A proline on a strand of the DUF4365 domain-containing protein from Clostridium lay at the heart of the site addressed by this nanobody, surrounded by polar loops and a helix bearing basic residues. All structures and outcomes here were computed, and none of the binders was made or assayed.

Target sequence: MATKVEDNINNNITEEHIKEGISTAYVKAIANHAGFNIEHSEYDYGFDGTFSGIKIRKYGTKKRIVSDGCKLDFQLKASINIEIDKDIVKYNLEAKNYNDLVDIDICTPRILIVYKIPKNKEEWIKVTSSGTIFNDCAWWCYLSGCEETENKERILIKIPKNQIFNQESLKELMGKVKRGELV

Starting nanobody: QVQLVESGGGLVQAGGSLRLSCAASGATSSVFGMTWFRQAPGKEREFVAAVDTLYGGTTYLPSVKGRFTISRDNAKNTVYLQMSSLKPEDTAVYYCGGGRTLPAPTLSDIDYWGQGTQVTVSS

A model of the two together, with the target as the first chain:
Amino acid sequence: MATKVEDNINNNITEEHIKEGISTAYVKAIANHAGFNIEHSEYDYGFDGTFSGIKIRKYGTKKRIVSDGCKLDFQLKASINIEIDKDIVKYNLEAKNYNDLVDIDICTPRILIVYKIPKNKEEWIKVTSSGTIFNDCAWWCYLSGCEETENKERILIKIPKNQIFNQESLKELMGKVKRGELV
Amino acid sequence: QVQLVESGGGLVQAGGSLRLSCAASGATSSVFGMTWFRQAPGKEREFVAAVDTLYGGTTYLPSVKGRFTISRDNAKNTVYLQMSSLKPEDTAVYYCGGGRTLPAPTLSDIDYWGQGTQVTVSS
């Protein structure tokens, strides 16, 4: 008598959590590749995480890696609904999140990172023997000092298309933080 | 490619006013930050004022805030710097810069430069 093997029930996390996980993995990979620490916020106080700078302190011939005290807060949004229109990336952000990002009464600068996810799930991550591709792209913007919105739900965010979030742009942003140029 | 042409410089007595203009031509749709810098003889080029094309935000060097006003005419692709209550220390060559990213307050943020216009403030 053969024992029937029950098919494993799909225990996948939600599609929304998968998108969040993919975008978080991308941002963490970029931060580490650029040489920065990344910290997740324990509580939701209007941002998802923080990039932190490091430095090498020397004791004669010995070296120690320590924090340099430079920090950049970020919100991260992953969406299939990001449109590229010529030189502009467009995303509809929740109005409350927008109003958090424009606030200048803060000690740590903040950016928005938007990650465009393809509509087709098969395209989200492609792995071959020659490489791994995270589709599609992420962009960043800095909104501190902009006017708050009175919109109840969402506001259209416009980002210059060449503000791609990658290791080079993160190095530039953290450099500006260190020099006090991102205010 | 983008070309920037400054105008409106000149000689003015202290306490006077000038309006500088920066006309942009070419592929201007990719220019999001328009910034004025200045360079006095023997000194580094320094930020003066910036305006962004997406949100209309303005930023000023603290020493000129309240005296200088940056504005933009989107239809003409022209940025203006209205300078009032001019002081001898405002004497410099004023440069218009255009950036393809925001914010654009530093020299490294500038992708396109004008030729400059001289402002001289006599006592």

Numbering runs sequentially along each chain and follows no antibody scheme. Initially, binder Phe32 (CDR1), Leu54 (CDR2) and Leu102 (CDR3) converged on that proline, target Pro160. Binder Tyr55 lay against the target loop spanning Tyr142 to Cys146, and binder Asp109 formed a salt bridge with Lys176 on the target helix. All substitutions refer to the binder.

## Variant 1

The combination p.Phe32Arg/p.Tyr55Glu/p.Asp109Ser ranked far lower than the starting design. It placed charges where aromatic rings had met target Ile88, Pro160, Leu143 and Cys146, and removed the acidic partner of target Lys176. No reliable complex was predicted, and any of these changes could have been responsible.

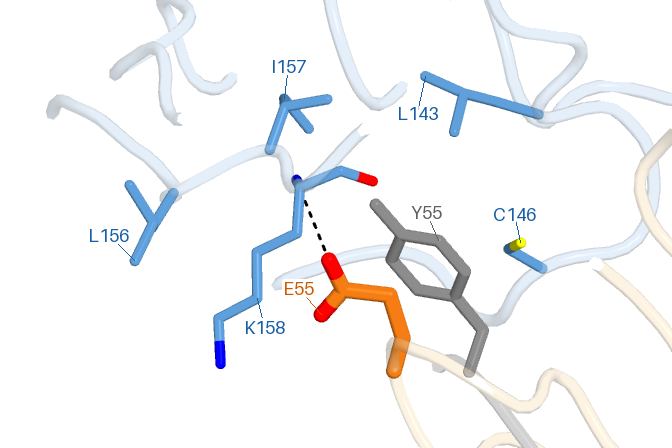
The p.Tyr55Glu substitution, with the old side chain in gray, the new in orange, and target residues including Leu143, Cys146 and Lys158 in blue. Only one of the repeated predictions is pictured each time, with dashes for its possible hydrogen bonds; the description keeps to bonds found in a majority of the models.

## Variant 2

With p.Ser29Trp/p.Leu54Tyr/p.Thr101Lys, predicted binding was greatly reduced. The original side chains had, respectively, hydrogen-bonded to target Asp87, rested against Ile88, Lys158 and Pro160, and touched Gln163. Every replacement was larger, suggesting crowding, although no dependable pose was available to locate it.

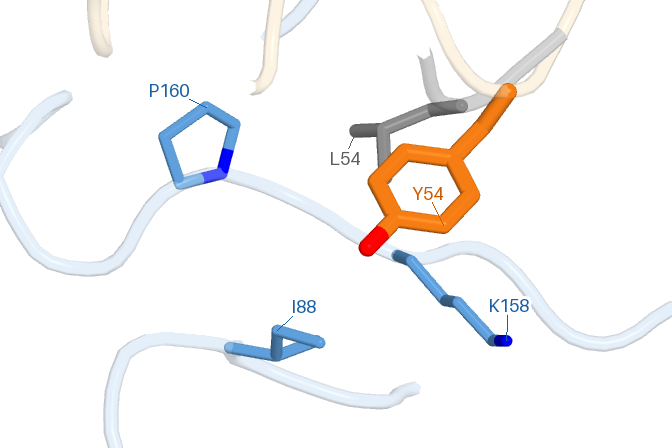
The p.Leu54Tyr substitution beside target Ile88, Lys158 and Pro160.

## Variant 3

On its own, p.Phe32Thr produced a large predicted loss. The phenyl ring had covered target Asp87, Ile88 and Pro160, and without it the binder could not be placed with confidence. A small, polar threonine probably left this largely nonpolar patch uncovered.

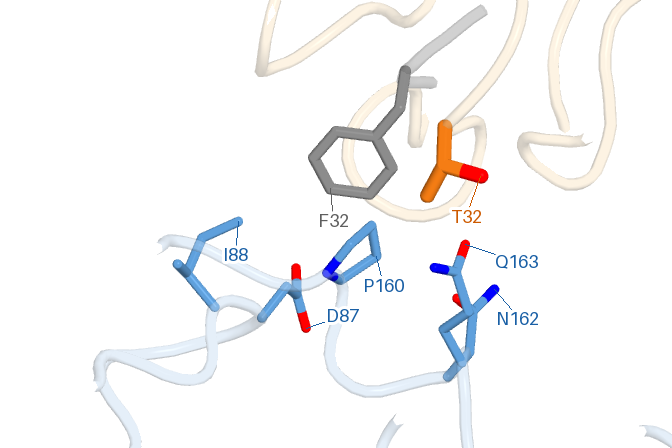
The p.Phe32Thr substitution near target Asp87, Ile88 and Pro160.

## Variant 4

The CDR3 substitution p.Pro103Leu ranked far lower than the start. Binder Pro103 had nestled against target Tyr142 and Leu182, whereas the variant had no well-defined pose. Since leucine is also nonpolar, the proline's compact shape or its restraint of the backbone may have mattered.

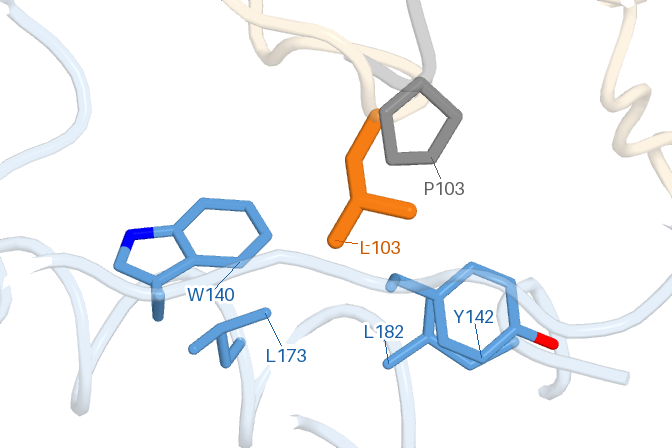
The p.Pro103Leu substitution among target Trp140, Tyr142, Leu173 and Leu182.

## Variant 5

The predicted effect of p.Ser29Asn/p.Phe32Trp/p.Thr101His was strongly negative. These substitutions altered the hydrogen-bond partner of target Asp87 and enlarged the side chains facing target Pro160 and Gln163. The extra bulk may have fitted poorly, but without a trustworthy complex the cause remained unresolved.

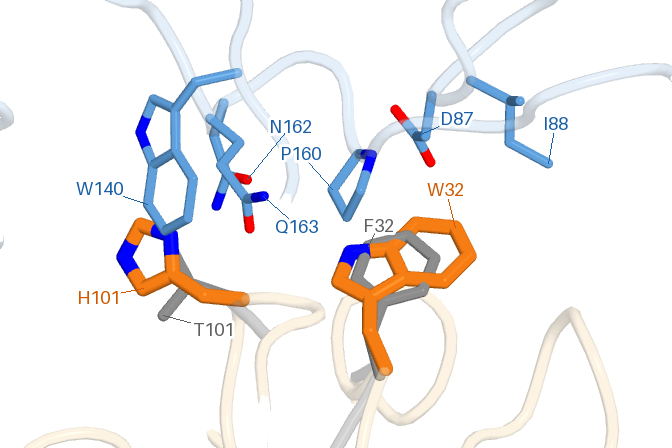
The p.Phe32Trp/p.Thr101His substitutions with target Asp87, Ile88, Pro160 and Gln163.

## Variant 6

Predicted binding was improved by p.Pro105Arg, which was carried forward. The CDR3 proline had only grazed target Glu181, while arginine lay against target Val183 and hydrogen-bonded to the backbones of Ser144 and Val183. Its long reach and hydrogen-bond donors plausibly suited exposed carbonyls in these loops. The pose shifted, adding hydrogen bonds from the binder's Arg100 backbone to target Asn162 and from binder Ser108 to target Glu181, while binder Tyr55 left target Cys146.

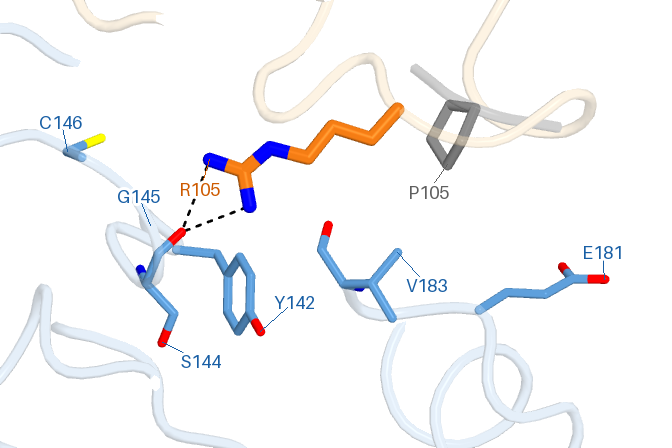
The p.Pro105Arg substitution with target Ser144, Glu181 and Val183.

## Variant 7

Adding p.Gly57Lys in CDR2 gave a large predicted gain, making this the best design so far. Glycine had made no lasting contact, but lysine extended along target Gly145 and Cys146 and hydrogen-bonded to the Ser144 backbone. Its aliphatic stem and terminal amine appeared well matched to that loop.

The binder shifted again, bringing its Tyr55 back to target Cys146, Pro103 onto target Leu182 and Ser29 into a hydrogen bond with target Asp87. In exchange, binder Leu54 left target Ile88, and binder Arg100 and Arg105 lost their bonds to target Asn162 and Ser144, respectively.

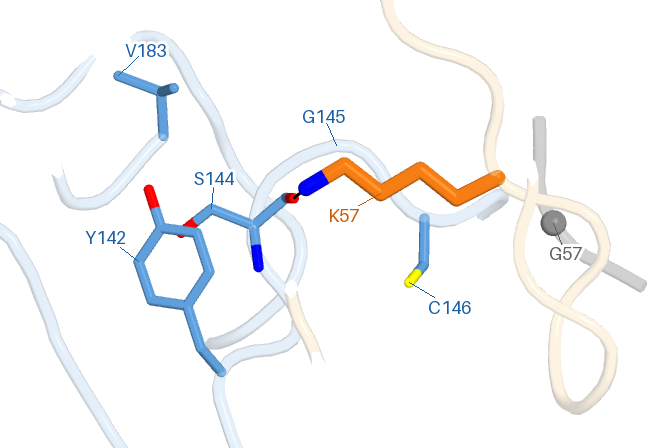
The p.Gly57Lys substitution beside target Ser144, Gly145 and Cys146.

## Variant 8

The set p.Phe32Leu/p.Tyr55Ile/p.Leu102Phe ranked far lower than the best design so far. Binder Phe32 and Leu102 had shared target Pro160, and Tyr55 had combined packing on target Leu143 and Cys146 with a hydrogen bond to the Lys158 backbone. No convincing pose survived these nonpolar replacements, suggesting that hydrophobicity alone was insufficient.

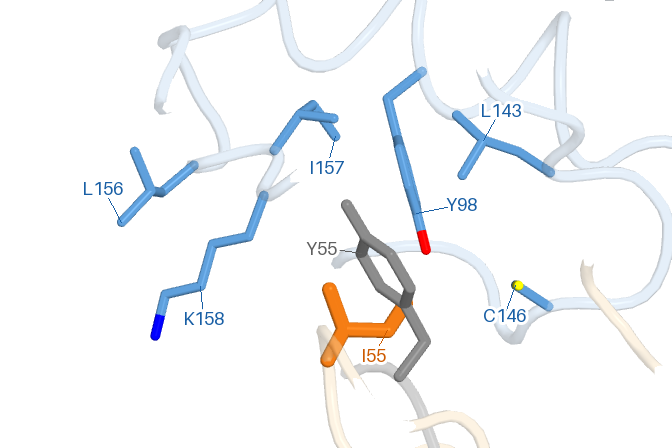
The p.Tyr55Ile substitution near target Leu143, Cys146 and Lys158.

## Variant 9

Predicted binding was essentially unchanged by p.Thr106Ser, which was not retained. In CDR3, threonine had rested against target Glu181, and serine hydrogen-bonded to it instead. The new polar interaction may have roughly offset the packing lost with the methyl group.

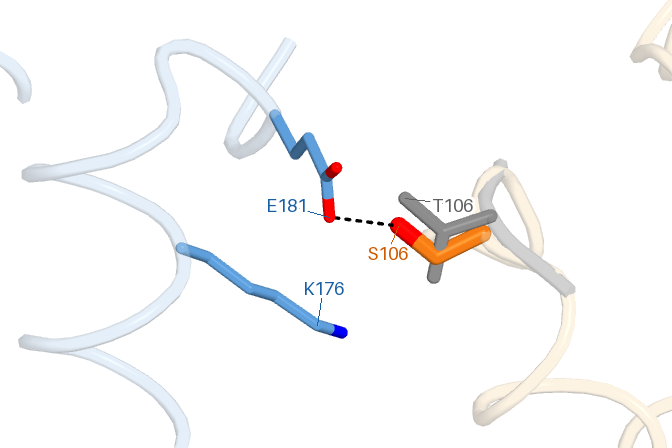
The p.Thr106Ser substitution with target Lys176 and Glu181.

## Variant 10

The substitution p.Ser29Asp ranked about level with the best design so far and was set aside. Serine's hydrogen bond to target Asp87 gave way to a glancing contact, as might be expected between acidic side chains. That CDR1 bond therefore seemed to contribute little.

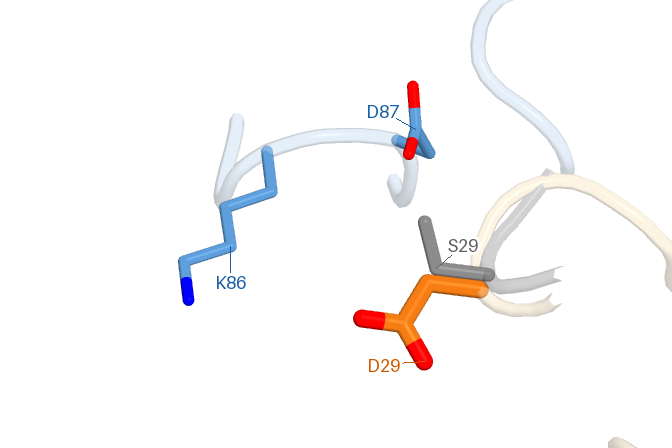
The p.Ser29Asp substitution beside target Lys86 and Asp87.

## Variant 11

Combining p.Tyr55Asn/p.Lys57Gly/p.Arg105Pro caused a large predicted loss. It reversed both retained substitutions, removing side chains that had reached target Ser144 to Cys146 and Val183, and also took away the ring against target Leu143. The binder's placement became uncertain, plausibly because little remained to hold those loops.

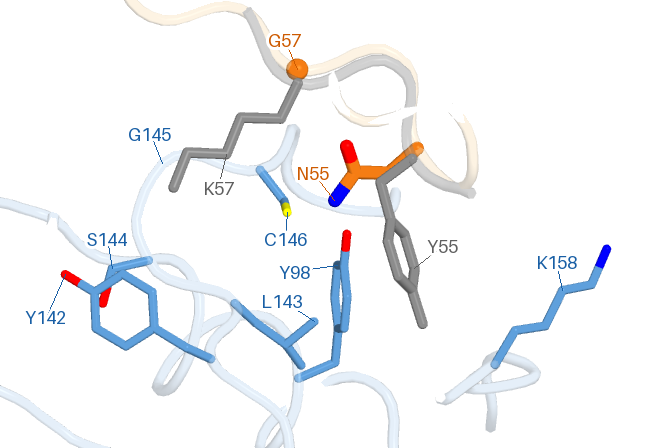
The p.Tyr55Asn/p.Lys57Gly substitutions, laid onto the earlier design's pose, near target Leu143, Ser144, Cys146 and Lys158.

## Variant 12

The CDR3 combination p.Arg100Thr/p.Ala104Ser/p.Thr106Ser ranked higher and became the best design so far. Where arginine had merely brushed target Pro160 and Asn162, Thr100 hydrogen-bonded to Asn162. Binder Ser104 met target Lys176, which alanine had not, and Ser106 touched Lys176 while hydrogen-bonding to target Glu181. Small hydroxyl side chains seemed to suit this polar surface, although p.Thr106Ser alone had been neutral and the others were not isolated.

Elsewhere, binder Lys57 bonded to the backbone of target Val183, binder Thr59 settled against that valine, and the backbones of binder Arg105 and target Glu181 formed a hydrogen bond. Binder Ser29 lost its bond to target Asp87, and Pro103 withdrew from target Tyr142 and Leu182.

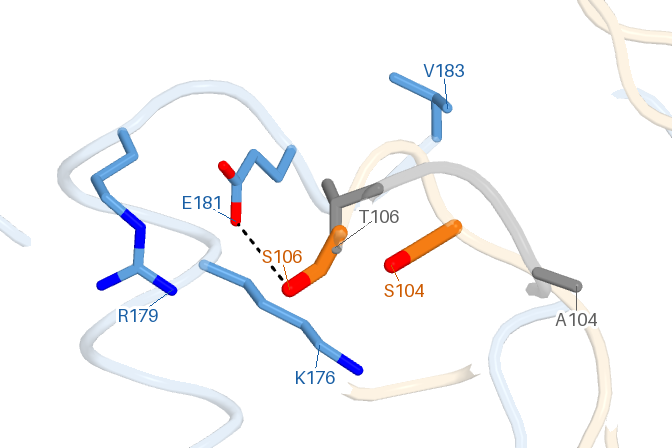
The p.Ala104Ser/p.Thr106Ser substitutions with target Lys176, Arg179, Glu181 and Val183.

## Variant 13

Introducing p.Leu102Pro sharply reduced predicted binding. Proline still touched target Pro160, but the backbone hydrogen bond to target Gln163 disappeared. Binder Thr101 also left target Asn162 and Gln163, and Phe32 left target Asp87, although the Thr100 backbone gained a bond to Asn162. Proline lacks an amide hydrogen and restricts backbone geometry, either of which could have unsettled this stretch of CDR3.

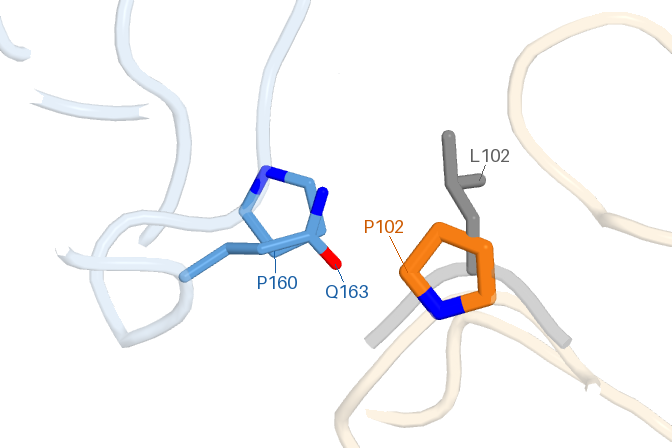
The p.Leu102Pro substitution beside target Pro160 and Gln163.

## Variant 14

For p.Ser29Asp/p.Ser30Phe/p.Pro103Thr, the predicted effect was negative. All of the original residues had been marginal contacts by this stage. Asp29 stayed clear of the target, Phe30 leaned on target Asp87, and Thr103 met target Trp140 and hydrogen-bonded to Lys176. These additions apparently failed to compensate for disruption along CDR3, where Thr101 left target Asn162, Ser104 left Lys176, and Arg105 lost its backbone bond with target Glu181.

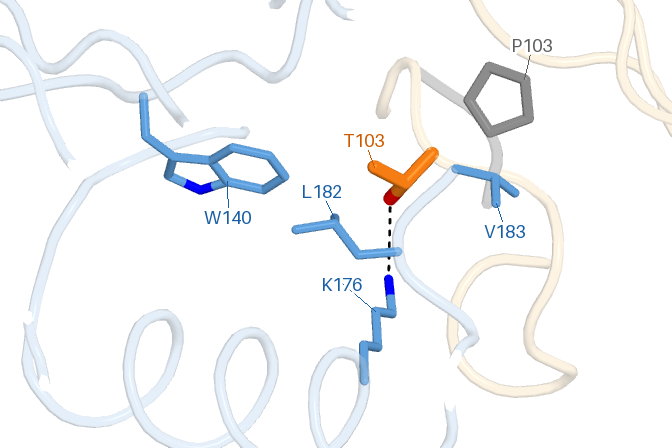
The p.Pro103Thr substitution among target Trp140, Lys176, Leu182 and Val183.

## Variant 15

The variant p.Phe32Met/p.Ser104Ile/p.Ser106Thr ranked lower than the best design so far. Methionine kept the phenylalanine's partners, but Ile104 and Thr106 no longer touched target Lys176, and Thr106 lacked serine's hydrogen bond to target Glu181. Binder Arg105 also disengaged from Glu181. These losses may have outweighed recovered contacts, including binder Leu54 on target Ile88, though a cost from methionine could not be excluded.

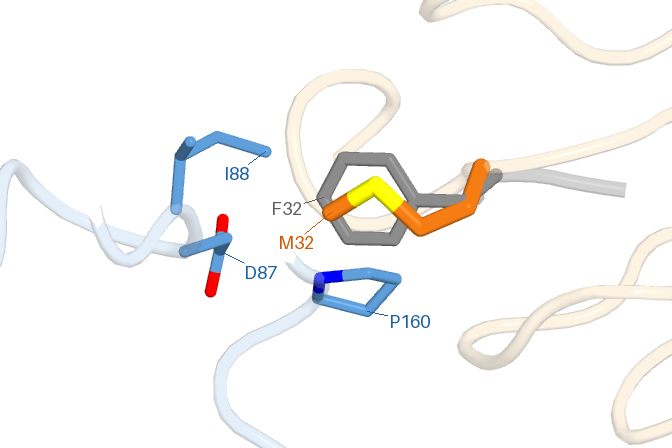
The p.Phe32Met substitution with target Asp87, Ile88 and Pro160.

## Variant 16

The reversions p.Lys57Gly/p.Thr100Arg/p.Arg105Pro had a strongly negative predicted effect. Glycine abandoned the target's Ser144 to Cys146 loop. Binder Arg100 and Pro105 still touched target Asn162 and Val183, respectively, but the hydrogen bonds from all the substituted positions were gone. Packing alone evidently did not replace this polar network.

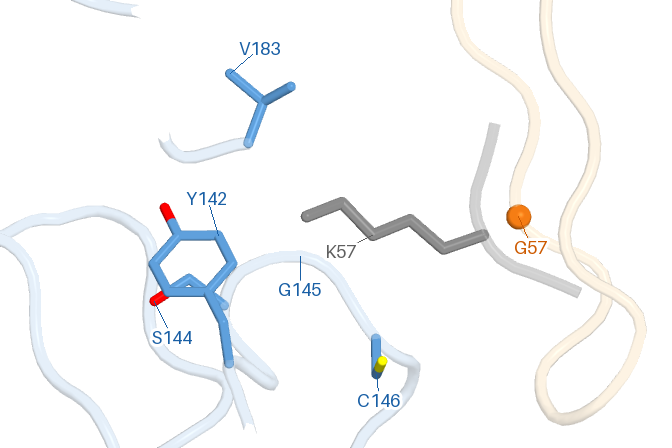
The p.Lys57Gly substitution near target Ser144, Gly145, Cys146 and Val183.

## Variant 17

With p.Phe32Trp/p.Lys57Met/p.Ser104Thr came a large predicted loss. Tryptophan retained contact with target Asp87, Ile88 and Pro160, while Thr104 lost target Lys176. Methionine lay along target Gly145 and Cys146 as lysine had, but could not donate hydrogen bonds to the Ser144 and Val183 backbones. The missing amine was a likely contributor, although its effect was not separated from the others.

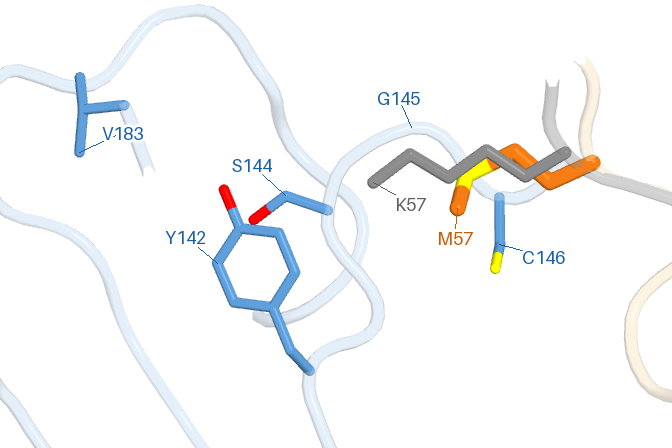
The p.Lys57Met substitution beside target Ser144, Gly145, Cys146 and Val183.

## Variant 18

Predicted binding was reduced by p.Lys57Arg/p.Gly99Ser/p.Ser106Asp. Arginine bonded to the backbones of target Tyr142 and Ser144 but not Val183, and Ser99, like the glycine before it, made no stable contact. Asp106 gained a salt bridge with target Arg179 while giving up the hydrogen bond to target Glu181, whose backbone bond with binder Arg105 also vanished. Repulsion between the acidic side chains was one possible cause.

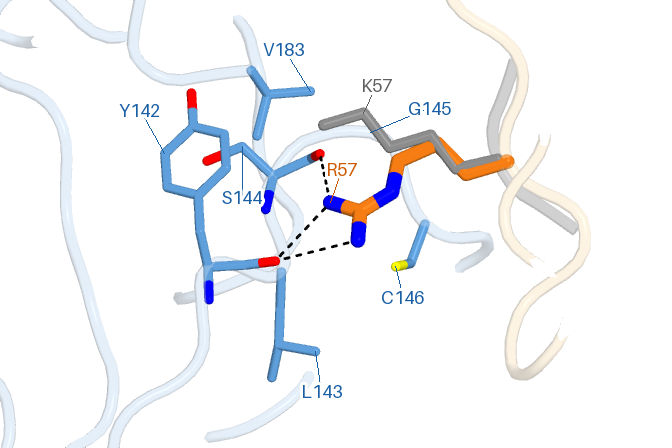
The p.Lys57Arg substitution with target Tyr142, Ser144, Cys146 and Val183.

## The resulting design and the target's preferences

Variant 12 was the best design overall. It carried p.Gly57Lys/p.Arg100Thr/p.Ala104Ser/p.Pro105Arg/p.Thr106Ser, ranked far higher than the start, and had a confidently predicted interface.

Final nanobody: QVQLVESGGGLVQAGGSLRLSCAASGATSSVFGMTWFRQAPGKEREFVAAVDTLYGKTTYLPSVKGRFTISRDNAKNTVYLQMSSLKPEDTAVYYCGGGTTLPSRSLSDIDYWGQGTQVTVSS

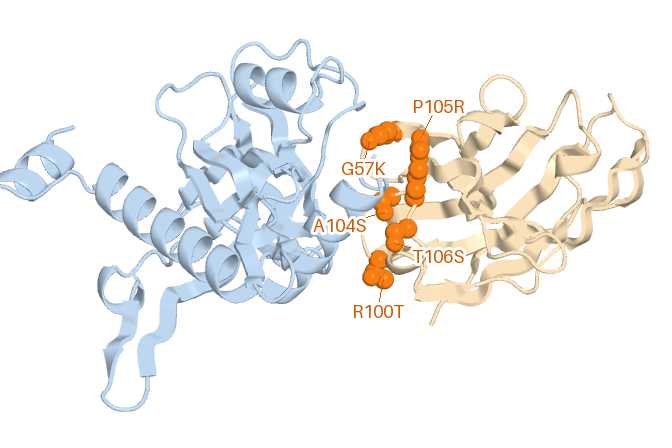
The final complex, with the target in pale blue, the binder in pale orange, and side chains that differ from the start as orange spheres.

The predictions favored a closely fitted nonpolar core around target Pro160, supplied by binder Phe32, Leu54 and Leu102, with the Leu102 backbone free to bond to target Gln163. Beside it, binder Tyr55 provided a ring against target Leu143 and Cys146 and a hydrogen bond to the Lys158 backbone. The clearest predicted gains came from long, basic side chains reaching exposed target backbone: arginine at binder position 105 and, above all, lysine at 57. Small hydroxyl residues at binder positions 100, 104 and 106 were favored as a group opposite target Asn162, Lys176 and Glu181, while binder Asp109 kept its salt bridge to Lys176.

The single substitutions most clearly disfavored were threonine at binder position 32, proline at 102 and leucine at 103. Evidence from combinations also argued, less directly, against charging or resizing the core, removing the amine at 57, or adding contacts at the expense of those between CDR3 and target Glu181.